Researcher: Our target is a DUF1330 domain-containing protein from Actinomycetota. The site mixes greasy helical surface with charged and polar side chains, so a minibinder must cover the one while satisfying the other.

The target sequence is: MTAYVISDVVGLDPELIAQYRTLARASIQRYDGQYLTNVGNTIDHVEGDWQPANIVLLSFPSMKRAREWYTSQEYAPALVVRRTALRRSLIFVAGADES

The starting binder is: GEELLEKYLSILDDRGYSEETLERLKISFRLLYRRYVKKGMSPKEAAKKIKKLIELEIKFRNARGNYSDTSEEEREFIKAFQ

Computed backbone of the complex, before any changes:
Amino acid sequence: MTAYVISDVVGLDPELIAQYRTLARASIQRYDGQYLTNVGNTIDHVEGDWQPANIVLLSFPSMKRAREWYTSQEYAPALVVRRTALRRSLIFVAGADES
Amino acid sequence: GEELLEKYLSILDDRGYSEETLERLKISFRLLYRRYVKKGMSPKEAAKKIKKLIELEIKFRNARGNYSDTSEEEREFIKAFQ
């Protein structure tokens, strides 16, 4: 069942962010992932103290596929630049049918 | 400098990466090296930092051979990149 990858992102280095985005997108597509929302999309802060500026939300066909993507050769070049390009919290969440 | 960086990048050559992945990894590490130097790190220190990051990437990759046994390595890998 569908898995969701959720990231609360803060950009640090614009040049490395551009490279990260290109490499990450290709790897996500390779593993059948889809962007459901991304940096720059509107966020309404309706209630609570959490005030994210940027949310990246991906779907993958399964938790297994999401984990395969994250550890894949295809994603590794993006991860090399990611830690300098941006800071993030990253979680994987199983869809309701996998809970 | 760059000669030391290229020496360290060659560590990746025999680690089981596809040709495409190897090329992209080296491009990513070179880009990161250049950003470290541009931000004030000496070329020698930047190259040594890249070497450590290469070693971390290889360690994470070697742990992927058995997914059921790599859950601990996967958690450690995630922590290292936070």

Modeller: All structures and binding effects here are computed predictions, not laboratory measurements. The binder lays its second helix along target Pro77 and Val80, reaching toward target Asp13 and Glu15. Each mutant is compared with the parent, the best binder so far.

Researcher: What happens with arginine 64 to histidine and tyrosine 67 to threonine?

Modeller: Predicted binding is greatly reduced. In the parent, these loop residues rest against target Thr71 and Arg67, respectively. Shorter replacements may lose that reach, but the mutant has no reliable pose to inspect.

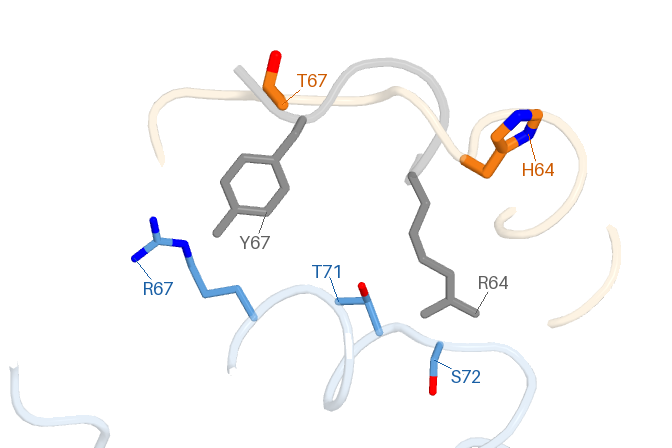
Arginine 64 to histidine and tyrosine 67 to threonine, overlaid on the parent's pose near target Arg67, Thr71 and Ser72, with old side chains gray, new ones orange and target residues blue. Each close-up shows one of several predicted models, with close polar atoms joined by dashes; the text goes by what most predictions agree on, which may be fewer bonds.

Researcher: And glutamate 57 to glutamine, arginine 64 to asparagine and tyrosine 67 to leucine?

Modeller: This ranks higher and becomes the parent. Gln57, in the third helix, grazes target Val80 as well as Ala76. Asn64 only brushes target Thr71 and Leu67 has no lasting contact, so the old loop contacts are dispensable. Removing a charge beside nonpolar surface may help, though no mutation is isolated.

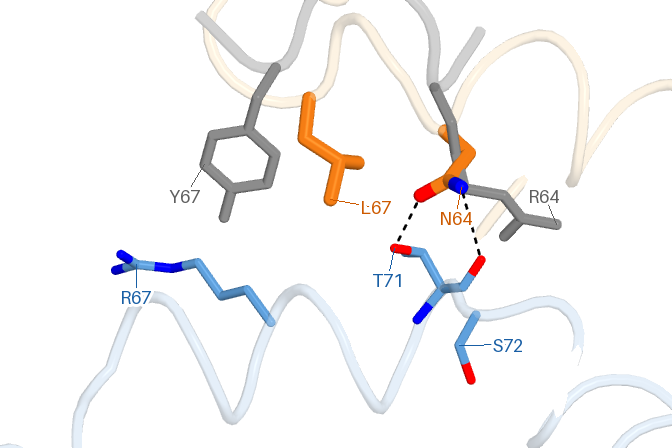
Arginine 64 to asparagine and tyrosine 67 to leucine, near target Arg67, Thr71 and Ser72.

Researcher: What about phenylalanine 29 to isoleucine with asparagine 64 to leucine?

Modeller: It ranks far lower, without a dependable pose. Phe29 sits against target Val80, which a shorter, branched side chain may cover poorly. Asn64 hardly meets the target, but could matter for loop shape.

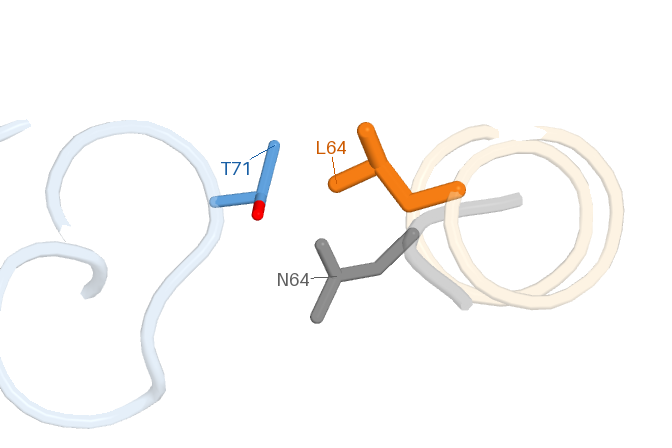
Asparagine 64 to leucine, overlaid on the parent's pose near target Thr71.

Researcher: Serine 28 to asparagine and leucine 67 to arginine?

Modeller: The pair is predicted to diminish binding sharply, and placement becomes uncertain. Ser28 nestles against target Pro77 and Val80, hydrogen-bonding to the proline's backbone. Asparagine may be too bulky there, although Arg67 could also contribute.

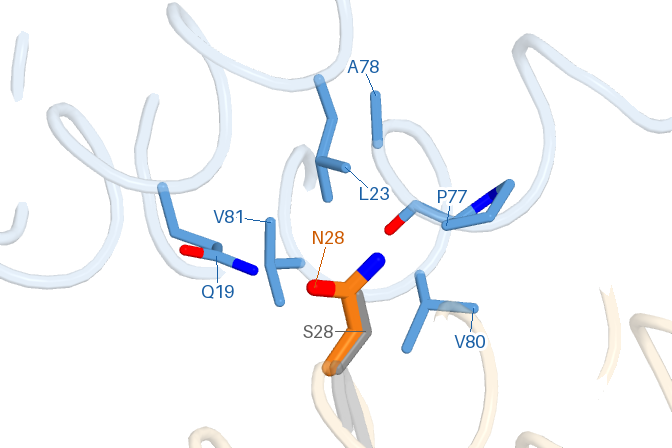
Serine 28 to asparagine, overlaid on the parent's pose near target Pro77, Val80 and Val81.

Researcher: How do leucine 31 to phenylalanine and arginine 35 to glutamate fare?

Modeller: Predicted binding is much reduced, with no trustworthy pose. Leu31 lies against target Gln19, while Arg35 forms salt bridges with target Asp13 and Glu15. Glutamate would probably be repelled by those acids, and the larger ring might crowd its neighbours.

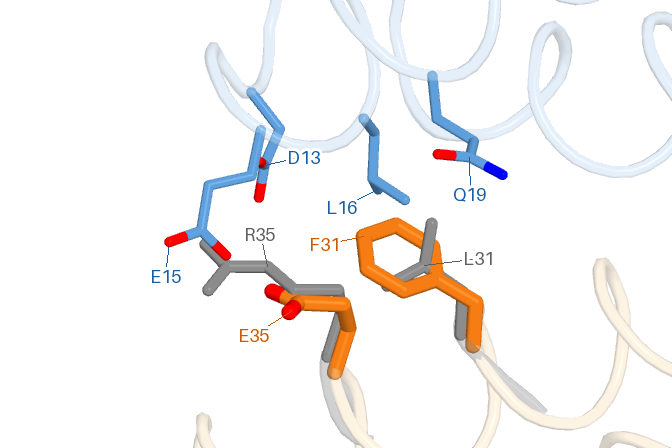
Leucine 31 to phenylalanine and arginine 35 to glutamate, near target Asp13, Glu15, Leu16 and Gln19.

Researcher: Take serine 28 to alanine, lysine 48 to glutamate and asparagine 64 to arginine.

Modeller: That ranks lower. Ala28 still fits against target Pro77 and Val80 but lacks the hydroxyl for the backbone hydrogen bond, a plausible cost. Binder Thr21 also loses its hydrogen bond to target Gln73. Position 48 stays off the interface, and Arg64 merely skims target Thr71.

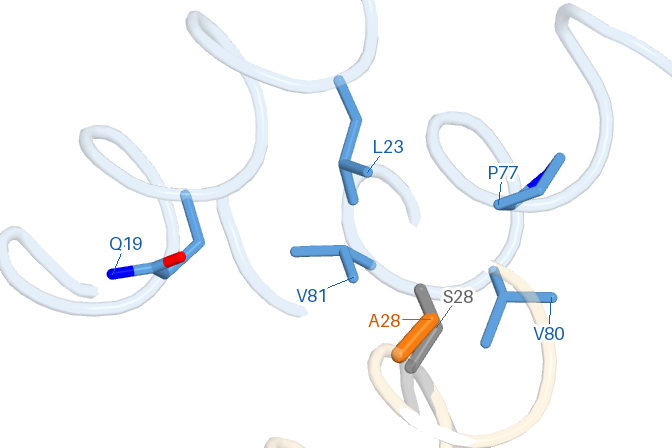
Serine 28 to alanine, near target Pro77, Val80 and Val81.

Researcher: And serine 28 to aspartate with leucine 67 to valine?

Modeller: Predicted binding is strongly reduced, and no convincing pose emerges. Aspartate cannot normally donate serine's hydrogen bond and would put a charge against the carbonyl of target Pro77. That seems likelier to matter than replacing Leu67, which has no stable target partner.

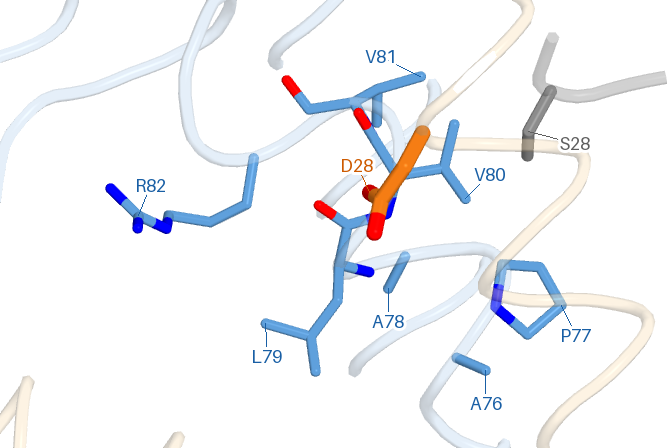
Serine 28 to aspartate, overlaid on the parent's pose near target Pro77, Val80 and Val81.

Researcher: What of leucine 32 to valine and leucine 56 to histidine?

Modeller: Predicted binding is improved, making this the parent. The smaller Val32 keeps the contact with target Thr84. His56, in the third helix, lies against target Arg83, where leucine made no persistent contact, and binder Lys38 gains a salt bridge to target Glu15. A ring can sit well against arginine, but either mutation could be responsible.

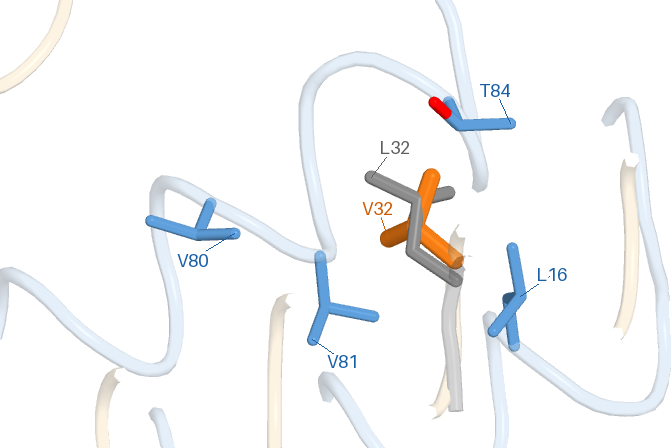
Leucine 32 to valine, near target Leu16, Val80, Val81 and Thr84.

Researcher: Tyrosine 36 to phenylalanine and leucine 67 to phenylalanine?

Modeller: These are predicted to boost binding, and both are carried forward. Position 36 trades a hydrogen bond to target Thr84 for packing against it, which threonine's methyl group may favor. Phe67 still has no regular target contact, but nearby binder Asp69 now leans on target Arg83, so an indirect loop effect is possible.

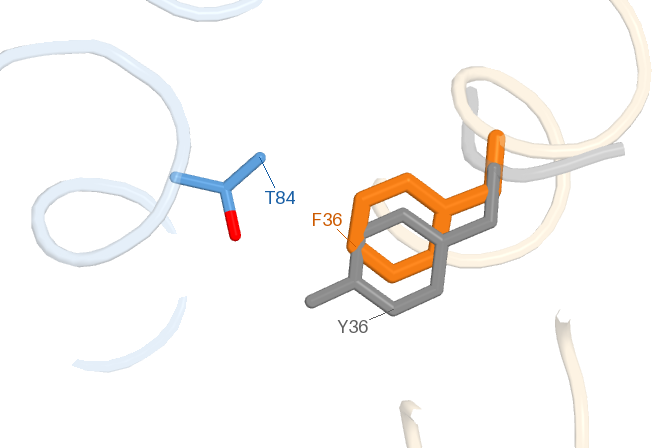
Tyrosine 36 to phenylalanine, beside target Thr84.

Researcher: How about arginine 24 to tyrosine and leucine 25 to asparagine?

Modeller: The mutant ranks lower. Both positions still meet target Pro77, but the polar Asn25 gives up leucine's contact with target Ala76. Binder Asp69 also loses its salt bridge to target Arg82 and its packing against Arg83. New hydrogen bonds to the backbone of target Thr71 apparently fail to compensate.

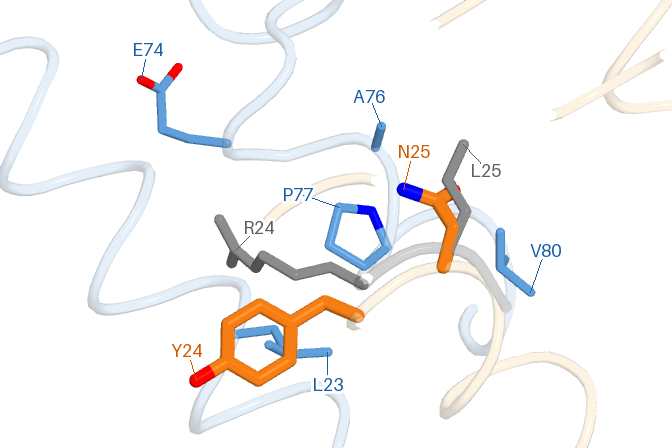
Arginine 24 to tyrosine and leucine 25 to asparagine, near target Ala76, Pro77 and Val80.

Researcher: Leucine 25 to isoleucine, phenylalanine 29 to valine and lysine 39 to methionine?

Modeller: Predicted binding is reduced. Ile25 preserves the contacts with target Ala76 and Pro77, but Val29 scarcely reaches target Val80, and neutral Met39 cannot keep the salt bridge to target Asp13. Binder Asp69 loses its bridges to target Arg82 and Arg83 too. Any of these losses could outweigh the contacts gained elsewhere.

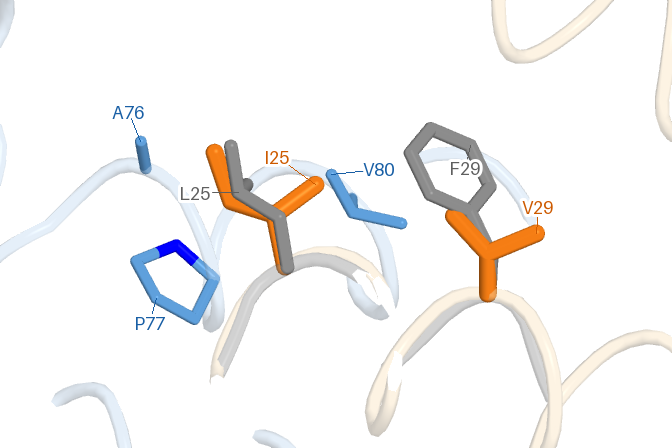
Leucine 25 to isoleucine and phenylalanine 29 to valine, near target Ala76, Pro77 and Val80.

Researcher: What do leucine 31 to glutamate, leucine 53 to tyrosine and glutamate 74 to aspartate do?

Modeller: They are predicted to diminish binding greatly, leaving the pose unresolved. Glu31 replaces leucine's packing against target Gln19 with a charge near an already acidic patch, perhaps unfavorably. Leu53 and Glu74 only graze target Thr84 and Arg88, so their contacts explain little.

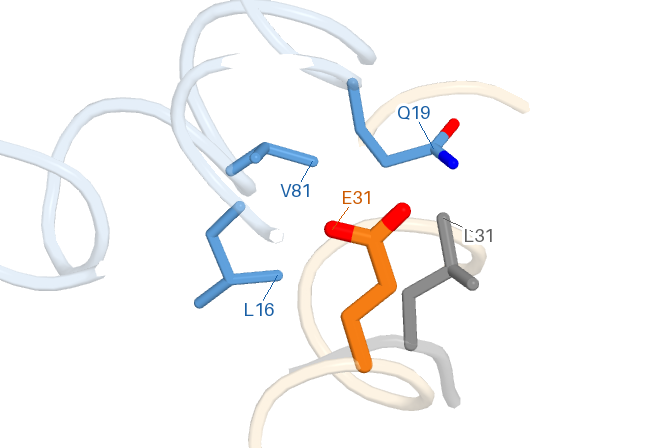
Leucine 31 to glutamate, overlaid on the parent's pose near target Leu16, Gln19 and Val81.

Researcher: And leucine 31 to arginine, lysine 39 to glutamate and phenylalanine 67 to histidine?

Modeller: This ranks much lower and cannot be placed reliably. Glu39 would face target Asp13 with a like charge instead of a salt bridge. Arg31 may fit beside target Gln19 less well than leucine, while His67's effect is unclear.

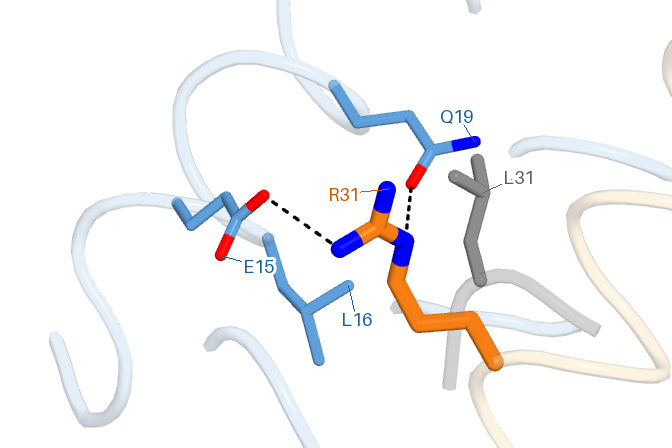
Leucine 31 to arginine, near target Glu15, Leu16 and Gln19.

Researcher: Glutamine 57 to methionine with phenylalanine 67 to tryptophan?

Modeller: Predicted binding is markedly reduced. In this parent, Gln57 presses against target Val80 and hydrogen-bonds to target Arg83. Methionine loses that bond and most of the packing, while Trp67 just brushes target Thr71. The binder shifts, taking Val32 and Phe36 off target Thr84 and His56 off target Arg83. The amide may help hold the pose.

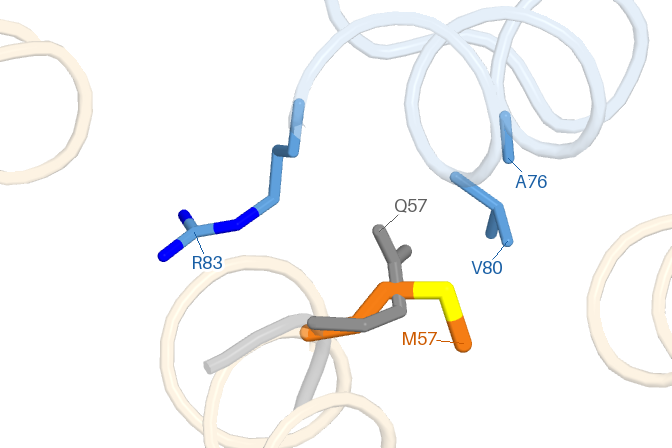
Glutamine 57 to methionine, near target Ala76, Val80 and Arg83.

Researcher: What about arginine 24 to glutamate, lysine 39 to phenylalanine and glutamine 57 to asparagine?

Modeller: It ranks far lower. Glu24 stays against target Pro77, but Phe39 forfeits the salt bridge to target Asp13. Asn57 keeps the hydrogen bond to target Arg83 yet misses Val80, suggesting that length matters too. Binder Phe36, His56 and Asp69 also lose packing.

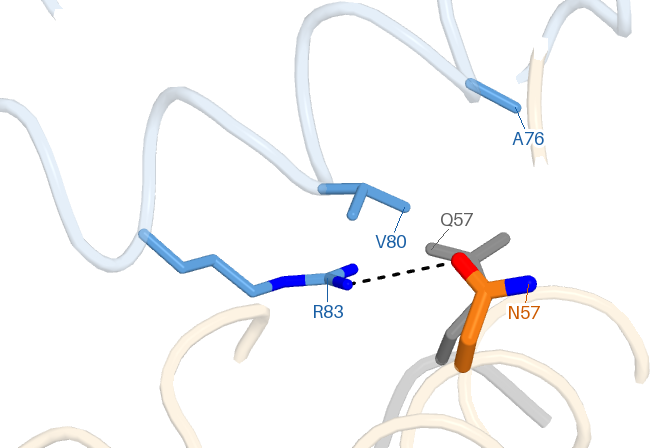
Glutamine 57 to asparagine, near target Ala76, Val80 and Arg83.

Researcher: Arginine 24 to histidine, leucine 25 to aspartate and arginine 35 to aspartate?

Modeller: Predicted binding is severely reduced, with no credible pose. Arg24 and Leu25 cover target Pro77, a poor place to bury an acid. Asp35 would also confront target Asp13 and Glu15, where arginine paired with them. Either acid could account for the result.

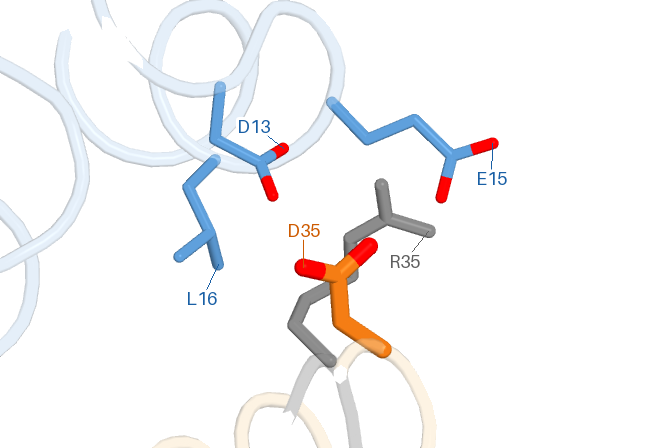
Arginine 35 to aspartate, overlaid on the parent's pose near target Asp13, Glu15 and Leu16.

Researcher: How do leucine 25 to phenylalanine and aspartate 69 to tyrosine compare?

Modeller: They rank much lower. Phe25 adds target Val80 to its contacts with Ala76 and Pro77, but Tyr69 abandons aspartate's salt bridges to target Arg82 and Arg83 and its packing against Leu79. Binder Thr21 and Gln57 lose their hydrogen bonds as well. Extra greasy contact seemingly cannot repay those losses, and the ring itself may disturb the fit.

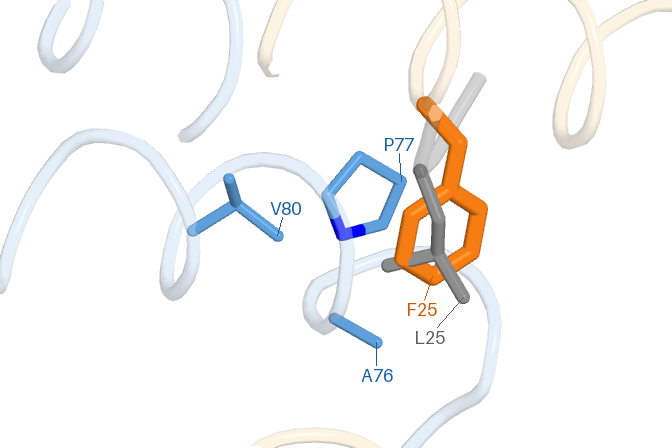
Leucine 25 to phenylalanine, near target Ala76, Pro77 and Val80.

Researcher: And phenylalanine 29 to tyrosine with glutamine 57 to arginine?

Modeller: This is predicted to diminish binding steeply, and the pose is uncertain. Both original residues touch target Val80. Tyrosine could bury a hydroxyl there, while Arg57 would bring positive charge toward target Arg83, glutamine's hydrogen-bond partner.

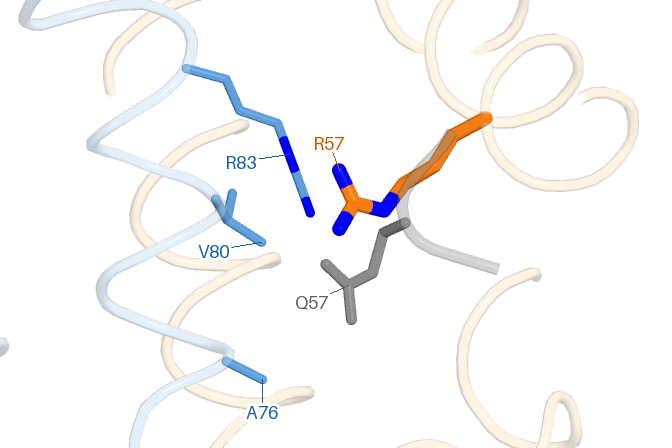
Glutamine 57 to arginine, overlaid on the parent's pose near target Ala76, Val80 and Arg83.

Researcher: Which design is best overall?

Modeller: The one carrying Val32, Phe36, His56, Gln57, Asn64 and Phe67. It ranks far higher than the start, with a confidently predicted interface.

Its sequence is: GEELLEKYLSILDDRGYSEETLERLKISFRLVYRRFVKKGMSPKEAAKKIKKLIEHQIKFRNANGNFSDTSEEEREFIKAFQ

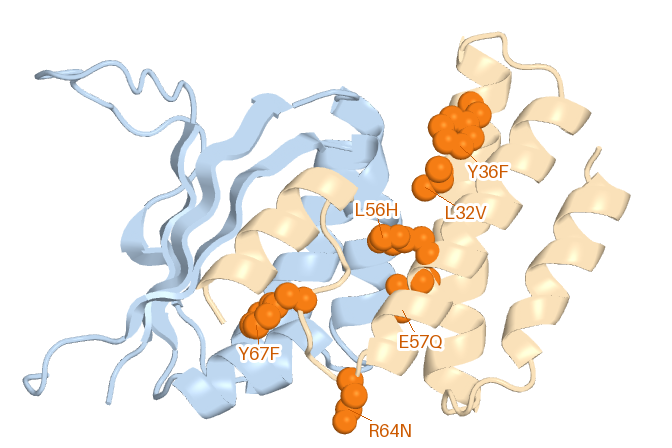
The whole final complex, with the target pale blue, the binder pale orange and side chains that differ from the start as orange spheres.

Researcher: What does this target want from a binder?

Modeller: The predictions favor nonpolar cover for target Ala76, Pro77 and Val80 from Leu25 and Phe29, with a small hydrogen-bond donor, Ser28, between them. Binder Val32 and Phe36 cover target Thr84, Leu31 meets target Gln19, and Phe60 rests on target Tyr70, Thr71 and Leu79. Binder Ser18 and Thr21 hydrogen-bond to target Gln73.

Around that core, they favor complementary charges: binder Arg35 and Lys39 at the target's Asp13 and Glu15 patch, and binder Asp69 at target Arg82 and Arg83. The latter also takes a ring from binder His56 and a full-length amide from Gln57.

Because the mutations come in groups, individual preferences remain inferences. Still, the predictions argue against acids at binder positions 35 and 39, charges at 25, 28 or 31, a larger residue at 28, a smaller one at 29, and sacrificing salt bridges for more hydrophobic contact.